Variants of a minibinder against a bacterial acetyltransferase

The target is bacterial [ribosomal protein bS18]-alanine N-acetyltransferase.

Target sequence: MMNYQLREATIADLDGIMNVEIQSFSLPWSREAFYNEFVKNHFARYFVIVDQEKIIGYCGVWLVVDEAHITNIAILPEYRGQKLGELLLSSIMDYSIQQGAKSMTLEVRVSNIIAQSLYKKLGFFEGGIRKNYYTDNQEDALVMWVNL

Starting binder sequence: QGPAKPEDMREWLLSILIRLKPEMSPEALERVANRMIEVLEEQGEALGYPFDAEAFRRAVRDN

The predicted pose of the binder on its target:
């Protein structure tokens, strides 16, 4: 029986979040950047999915007035294929609505068709292209939006 | 997929302030702008990019 816990992250989760980050992105944020998100960035909210005590995924959002911007969403590779990204993102969308957000935006690689399909399922639509956004391979980002 | 870039967060925050400008008192707008600037300055230091707070305030004022 699978029993994952979804909850808001605290600074105590920083090492677990960093572990997910470095396994998920070729251009990971530094530990200091995440530390500042928890200690100094009053717009930021982070959520984790936990398997017992192991952080297996996280998602972050900046909530400003009535808009939300997803900063990161990632699931450890060995836990993918179980719709946990969908669970995380839909939970943050619900949270954002409760906090007064009326729209949400994110960036995604144009090559990441799987993630784009998930976002479209959740109501996101295409909102433009940021050229050469990902500096590891100069890939464009698709900007997507959803009305909440 | 991958962290938002600081420049894109700045542009997004600016667009919010420009949209709100006609609907808020000058005092309320200044408070929100100051909170945004604080975050952008701290992330700029952490990520090594320069942030010009006066240019940001000017953009809000002039648009």
């Amino acid at each position: 029986m699978m029993n994952y816990q979804l909850r808001e992250a605290t600074i105590a989760d920083l090492d677990g979040i960093m572990n997910v980050e470095i396994q998920s992105f070729s251009l990971p944020w530094s530990r200091e950047a995440f530390y500042n998100e928890f200690v100094k960035n009053h717009f930021a909210r982070y959520f984790v999915i936990v398997d017992q005590e192991k952080i297996i995924g996280y998602c972050g959002v900046w909530l400003v007035v009535d808009e939300a911007h997803i900063t990161n969403i990632a699931i450890l590779p060995e836990y993918r294929g179980q719709k946990l990204g969908e669970l995380l993102l839909s939970s943050i969308m619900d949270y954002s609505i409760q906090q007064g957000a009326k729209s949400m935006t994110l960036e995604v690689r144009v090559s990441n068709i799987i993630a784009q399909s998930l976002y479209k399922k959740l109501g996101f639509f295409e909102g433009g292209i940021r050229k050469n956004y990902y500096t590891d391979n100069q890939e464009d980002a698709l900007v997507m939006w959803v009305n909440l | 997929q991958g962290p938002a870039k600081p420049e894109d967060m700045r542009e997004w925050l600016l667009s919010i302030l420009i949209r709100l400008k006609p609907e808020m008192s000058p005092e309320a707008l200044e408070r929100v702008a100051n909170r945004m600037i604080e975050v952008l300055e701290e992330q700029g230091e952490a990520l090594g990019y320069p942030f010009d707070a006066e240019a940001f305030r000017r953009a809000v004022r002039d648009n």

All structures and binding effects described here are computed predictions, not measurements.

1. Problem: How does the binder variant M9->Q fare against the reference, meaning the best design so far, initially the starting binder? Solution: It is predicted to fare about equally, and the reference stays. In helix 1, M9 rests against target W62 and H69, while glutamine keeps only the W62 contact. The H69 contact therefore seems dispensable at this position.

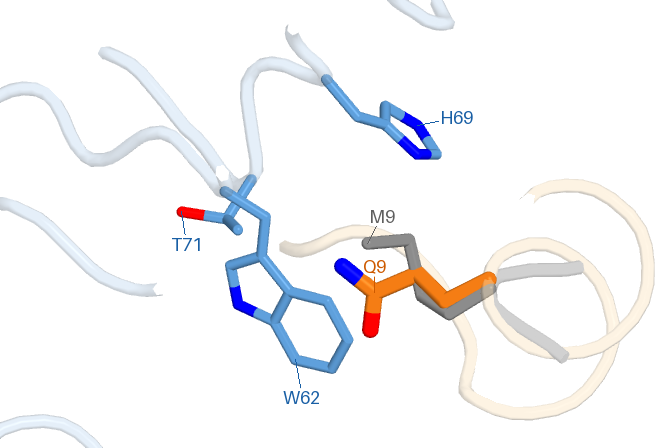
M9->Q beside target W62, H69 and T71, with the old side chain gray, the new one orange and target residues blue. These views use one predicted model apiece and draw its polar contacts as dashes; only those that persist from model to model count as bonds in the text.

2. Problem: Explain what W12->D does to binding. Solution: It greatly impairs predicted binding and is dropped. W12, in helix 1, lies against target W62, V64, E67, A68 and H69 and hydrogen-bonds to E67. The variant cannot be placed reliably on the target. A likely reason is that aspartate gives up a broad aromatic surface and brings a negative charge near target E67.

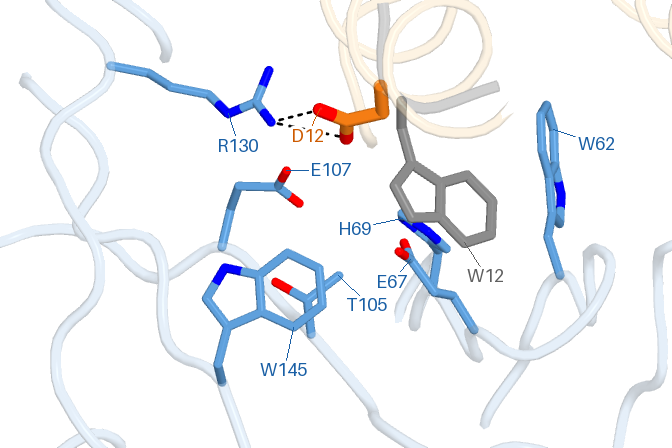
W12->D with target residues including W62, E67 and H69.

3. Problem: Would swapping the reference for D8->E/W12->N/E42->Y improve the binder? Solution: No, it is a predicted setback. In the reference, binder D8 and E42 form salt bridges with target R130 and K40, respectively. The variant has no dependable bound model. Losing the tryptophan again is a plausible cause, but the changes are not tested separately.

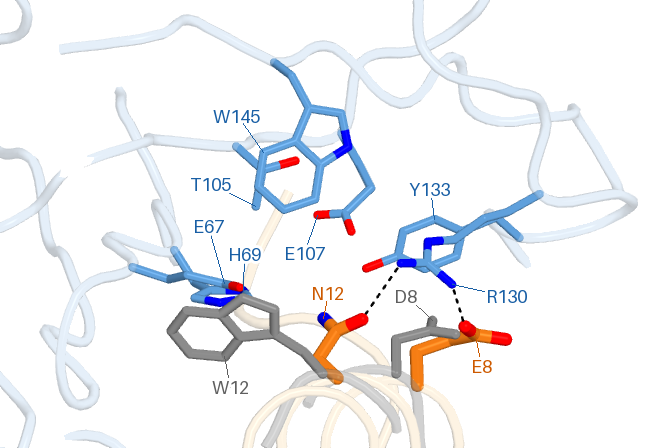
W12->N and D8->E with target residues including E67, H69, R130 and Y133.

4. Problem: How does L13->K fare compared with the reference? Solution: It is predicted to fare far worse. L13, in helix 1, meets the nonpolar target V64. With lysine, the binder's placement becomes uncertain, perhaps because a charged group is costly to bury in such a hydrophobic spot.

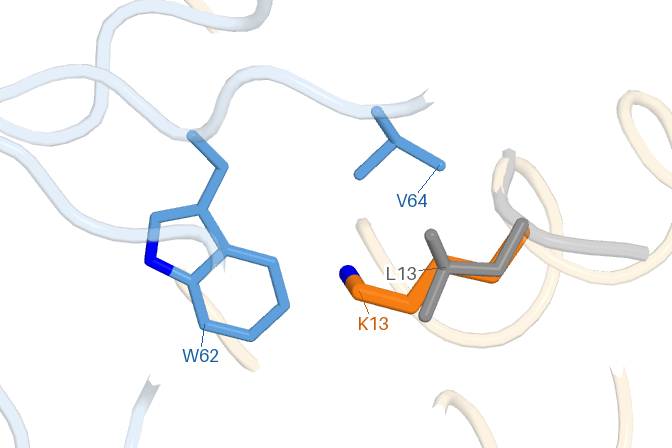
L13->K, overlaid on the reference pose, beside target W62 and V64.

5. Problem: What does V39->E do to binding? Solution: It severely impairs modelled binding. V39, in helix 2, nestles against target N41, F43 and W62. No reliable complex emerges for glutamate, whose carboxylate probably finds little among those aromatic rings to make up for lost water.

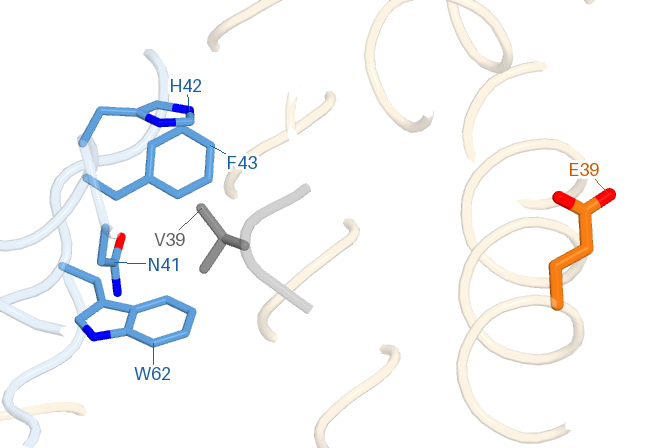
V39->E, overlaid on the reference pose, with target N41, H42, F43 and W62.

6. Problem: Would A4->E be an improvement on the reference? Solution: No, the prediction is a setback. A4, in the N-terminal loop, makes a backbone-to-backbone hydrogen bond with target T71, and the variant's binding mode is unresolved. Glutamate has the same backbone groups, so its size or charge is the likelier difficulty.

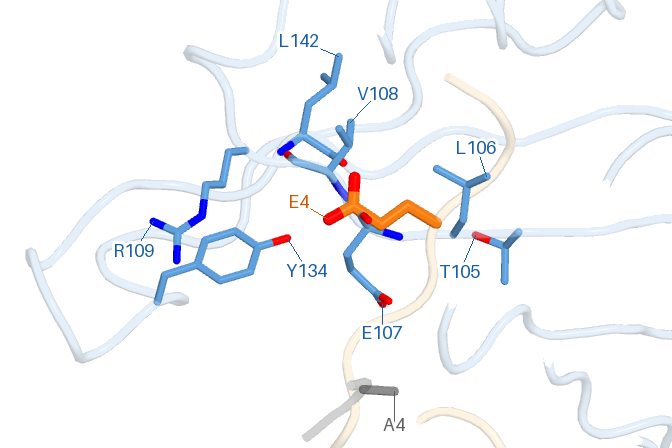
A4->E, overlaid on the reference pose, with target residues including E107, R109 and Y134.

7. Problem: Describe briefly how V32->L fares against the reference. Solution: It is predicted to fare far better and becomes the reference. V32, in helix 2, has no consistent target contact, and leucine only grazes target V65. Elsewhere, binder L13 gains contact with target W62, and binder D8 comes against target E107 despite their like charges. So light a touch hardly explains the gain; the larger side chain may help seat the helices.

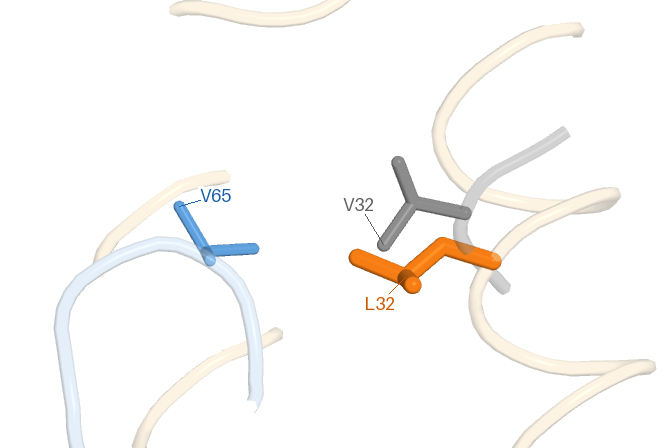
V32->L beside target V65.

8. Problem: Explain how R35->Y affects binding. Solution: Predicted binding is about unchanged, and R35 stays. In the reference, this helix 2 arginine leans on target F43. Tyrosine contacts both H42 and F43 and hydrogen-bonds to the target backbone at K40 and H42, yet the added contacts bring no clear advantage.

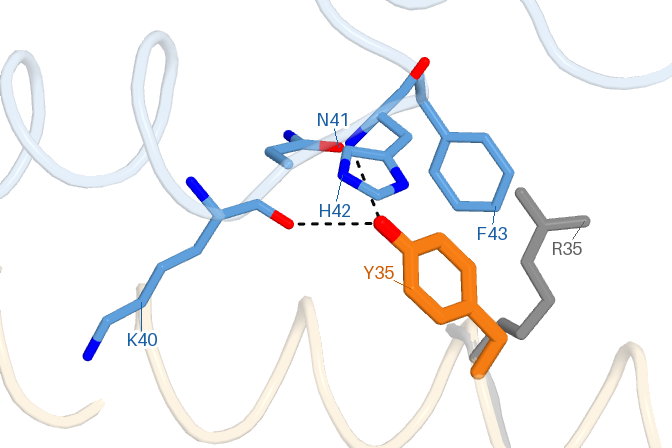
R35->Y with target K40, N41, H42 and F43.

9. Problem: Would replacing the reference with Q1->M/G2->N help? Solution: No, it is a large predicted setback. At the binder's N-terminus, Q1 contacts target V108, and G2 skims target F25, T71 and N72. The variant yields no trustworthy pose, so contacts cannot show which change is responsible.

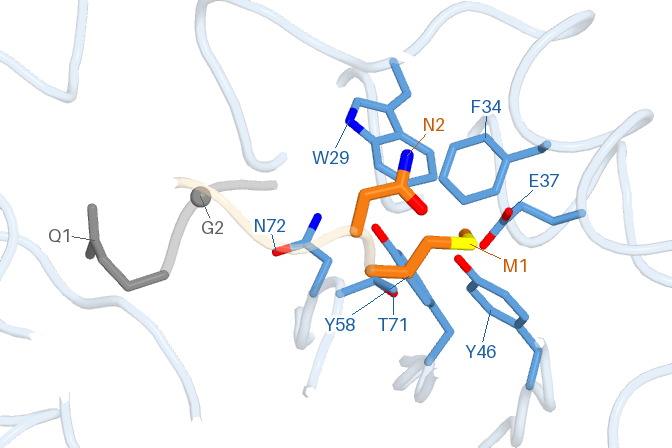
Q1->M/G2->N, overlaid on the reference pose, with target residues including W29, T71 and N72.

10. Problem: How does G2->E/D8->A/R35->E compare with the reference? Solution: It fares far better in prediction, and all three changes are carried forward. Binder E2 lies against target F25, R109 and Y134, forming a salt bridge with R109. Binder A8 still touches target R130 and Y133; it loses the aspartate's salt bridge to R130 and hydrogen bond to H69, but removes a negative charge beside target E107. Position 35 shifts from target F43 to H42. Binder Q1 also gains a backbone hydrogen bond with target I73, while binder Q43 loses its bonds to target A33 and E37. Better charge matching plausibly helps, though no single change can be credited.

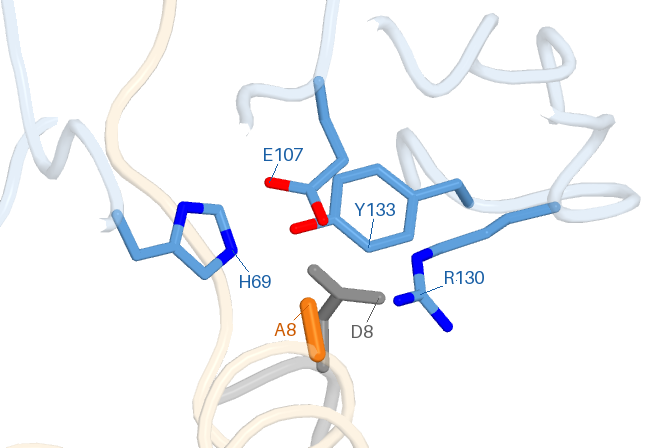
D8->A with target H69, E107, R130 and Y133.

11. Problem: What does Q1->L/L47->M do to binding? Solution: It impairs computed binding and is not kept. Binder L1 retains the backbone bond with target I73 and adds contacts including target I70, L106 and V108, but loses glutamine's hydrogen bond to target Y119. In helix 2, L47 touches target W29 and A33, whereas methionine touches only W29. Either change could be at fault.

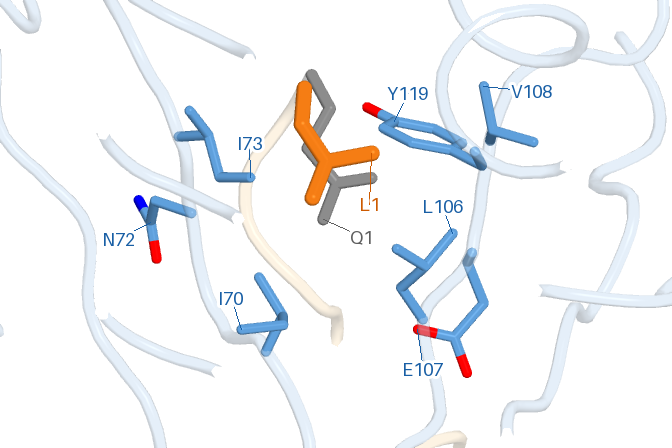
Q1->L with target residues including I73, L106, V108 and Y119.

12. Problem: Would E2->T/K5->I/A46->R make a better binder? Solution: No, a setback is predicted. Binder T2 loses the salt bridge to target R109 and merely brushes target T135. I5 keeps its backbone bond to target Y133 without the packing, and binder Q1 loses its bond to target I73. In helix 2, R46 trades alanine's contacts with target S30 and A33 for an N36 contact and a salt bridge to E32, but approaches the positive target K40. The losses and repulsion may together outweigh the new bridge.

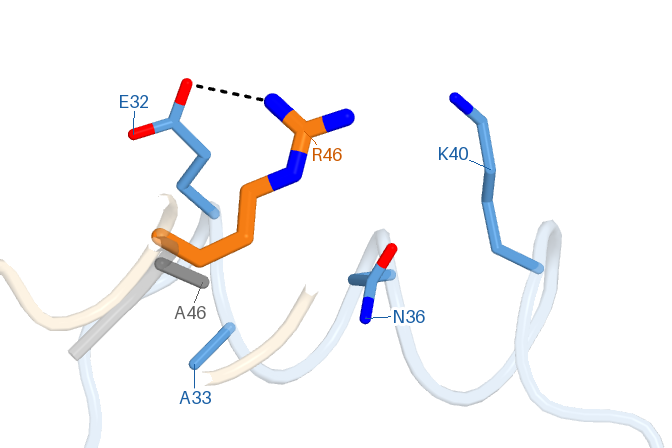
A46->R with target E32, A33, N36 and K40.

13. Problem: How does E11->D/E42->I fare against the reference? Solution: It is predicted to fare better and becomes the reference. In helix 1, D11 keeps the salt bridge to target R130 and now also rests against that residue. In helix 2, I42 gives up the salt bridge to target K40 but lies along K40 and N36. Binder Q43 gains hydrogen bonds to target N36 and the A33 backbone, and binder Q1 settles against target Y119. A closer fit may explain the pair's benefit.

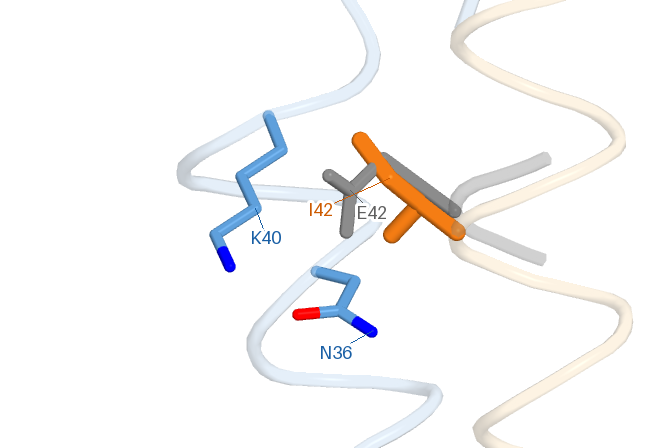
E42->I with target N36 and K40.

14. Problem: Explain the effect of Q1->D/L47->S on binding. Solution: Expected binding is about unchanged, so the reference stays. Binder D1 exchanges target I73 and Y119 for a V108 contact and a hydrogen bond to N112. S47 lets go of target W29 and A33, and binder Q43 loses its hydrogen bonds to the target. Meanwhile, binder E2 bonds to the target backbone at S26 and L27, and L32 meets target V65. The gains and losses may cancel.

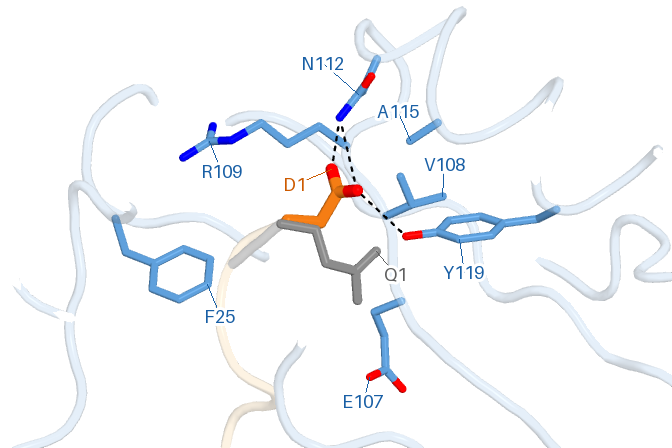
Q1->D with target residues including V108, N112 and Y119.

15. Problem: Would switching to P3->Y/W12->S/V39->Y improve the binder? Solution: No, it is a major predicted setback. Loop residue Y3 reaches target E21 but loses proline's contact with target F25. S12 retains only target H69 from the tryptophan's broad footprint. Y39 hydrogen-bonds to target E37 but leaves target F43. The binder's loop also loses hydrogen bonds to target Y119 and Y133. Removing W12 probably contributes, as in earlier variants, though its effect is not isolated here.

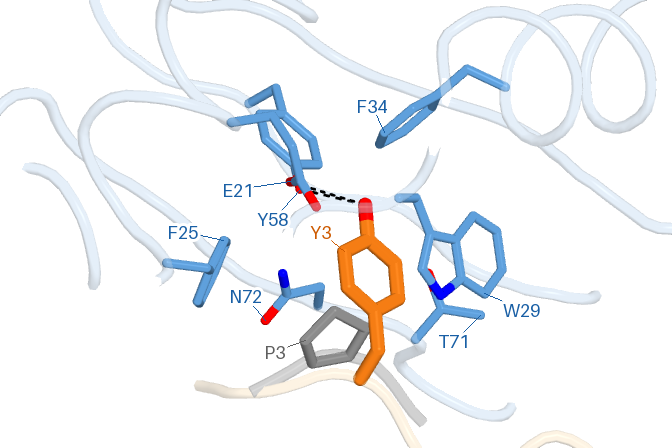
P3->Y with target residues including E21, F25, W29 and N72.

16. Problem: How does E2->D/M9->H/G48->P fare beside the reference? Solution: It is predicted to fare far worse. In the reference, binder E2 pairs with target R109, M9 sits against target W62 and H69, and loop residue G48 has no lasting target contact. The variant cannot be positioned with confidence, leaving the cause open. Histidine might fit poorly, or proline might strain the loop.

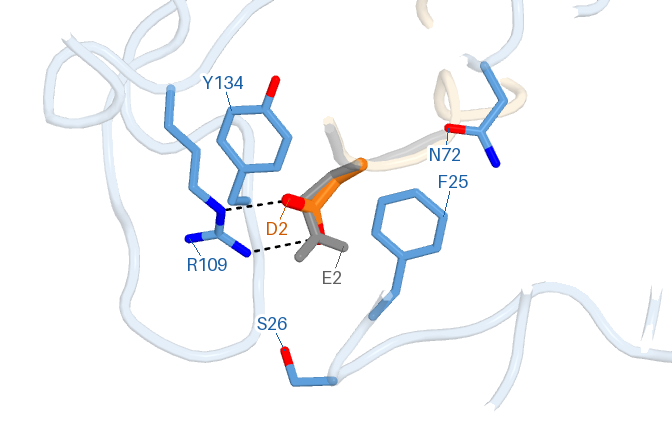
E2->D with target residues including F25, R109 and Y134.

17. Problem: What does E2->D/K5->G do to binding? Solution: It leaves predicted binding about the same, and neither change is kept. Binder D2 preserves the contacts with target F25 and Y134 and the salt bridge to R109. G5 no longer rests on target Y133 but keeps its backbone hydrogen bond there. This tolerance suggests that M9->H, G48->P or both caused the previous variant's decline.

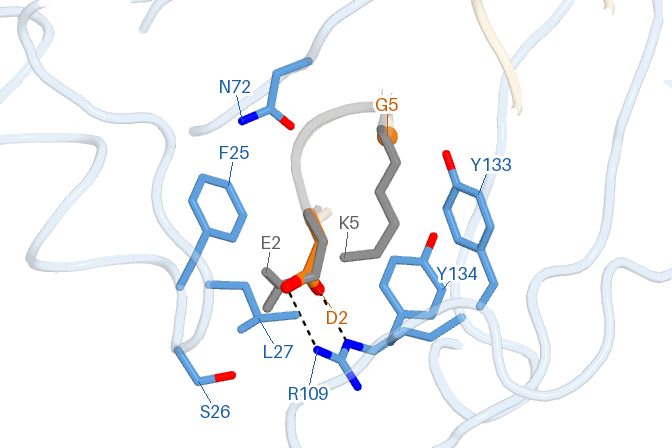
E2->D/K5->G with target residues including F25, R109, Y133 and Y134.

18. Problem: Would P3->T/K5->L/V39->N improve on the reference? Solution: No, it is modelled as a setback. Binder T3 hydrogen-bonds to target N72 and keeps target W29, but loses F25. L5 and N39 retain their predecessors' contacts, while binder Q1 parts from target Y119 and binder Q43 loses its bond to target A33. A looser loop or a polar amide against aromatic rings could explain the result.

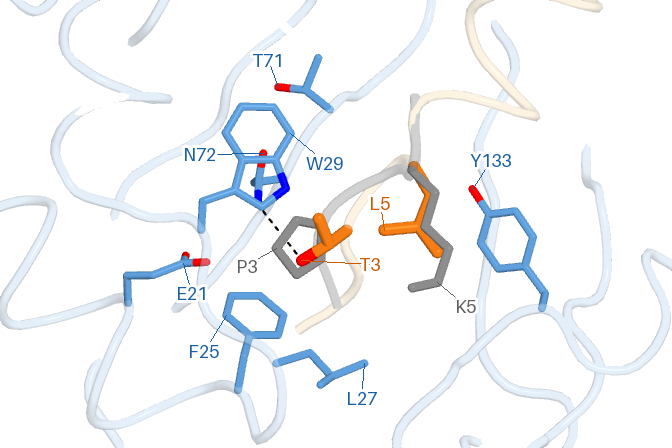
P3->T and K5->L with target residues including F25, W29, N72 and Y133.

The best design overall is variant 13, which carries G2->E/D8->A/E11->D/V32->L/R35->E/E42->I. It is predicted to bind far better than the starting binder, and its interface is modelled with confidence.

Final binder sequence: QEPAKPEAMRDWLLSILIRLKPEMSPEALERLANEMIEVLEIQGEALGYPFDAEAFRRAVRDN

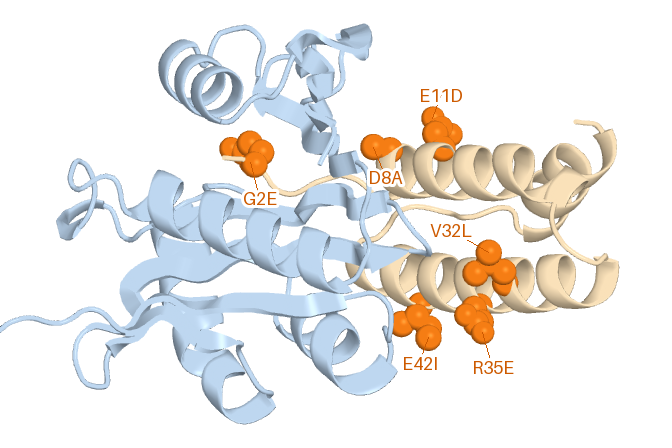
The whole final complex, with the target pale blue, the binder pale orange and side chains that differ from the start as orange spheres.

The predictions favor a hydrophobic core at the interface: tryptophan at binder position 12 against the target strands from W62 to H69, leucine at 13 against target W62 and V64, and valine at 39 against target F43 and W62. They also strongly prefer leucine to valine at binder position 32, despite little direct contact.

Around this core, they favor an acidic residue at binder position 2 for target R109, and alanine at 4, whose backbone pairs with target T71. The best design also has alanine at 8 near target E107, aspartate at 11 for target R130, glutamate at 35 for target H42 and isoleucine at 42 along target K40, although these changes were tested only in combinations. Proline at 3 appears worth keeping, while position 5 seems to work mainly through its backbone.

The predictions argue against replacing binder W12 with a small polar residue, and against placing lysine at 13 or glutamate at 4 or 39. Extra contacts alone do not reliably improve predicted binding.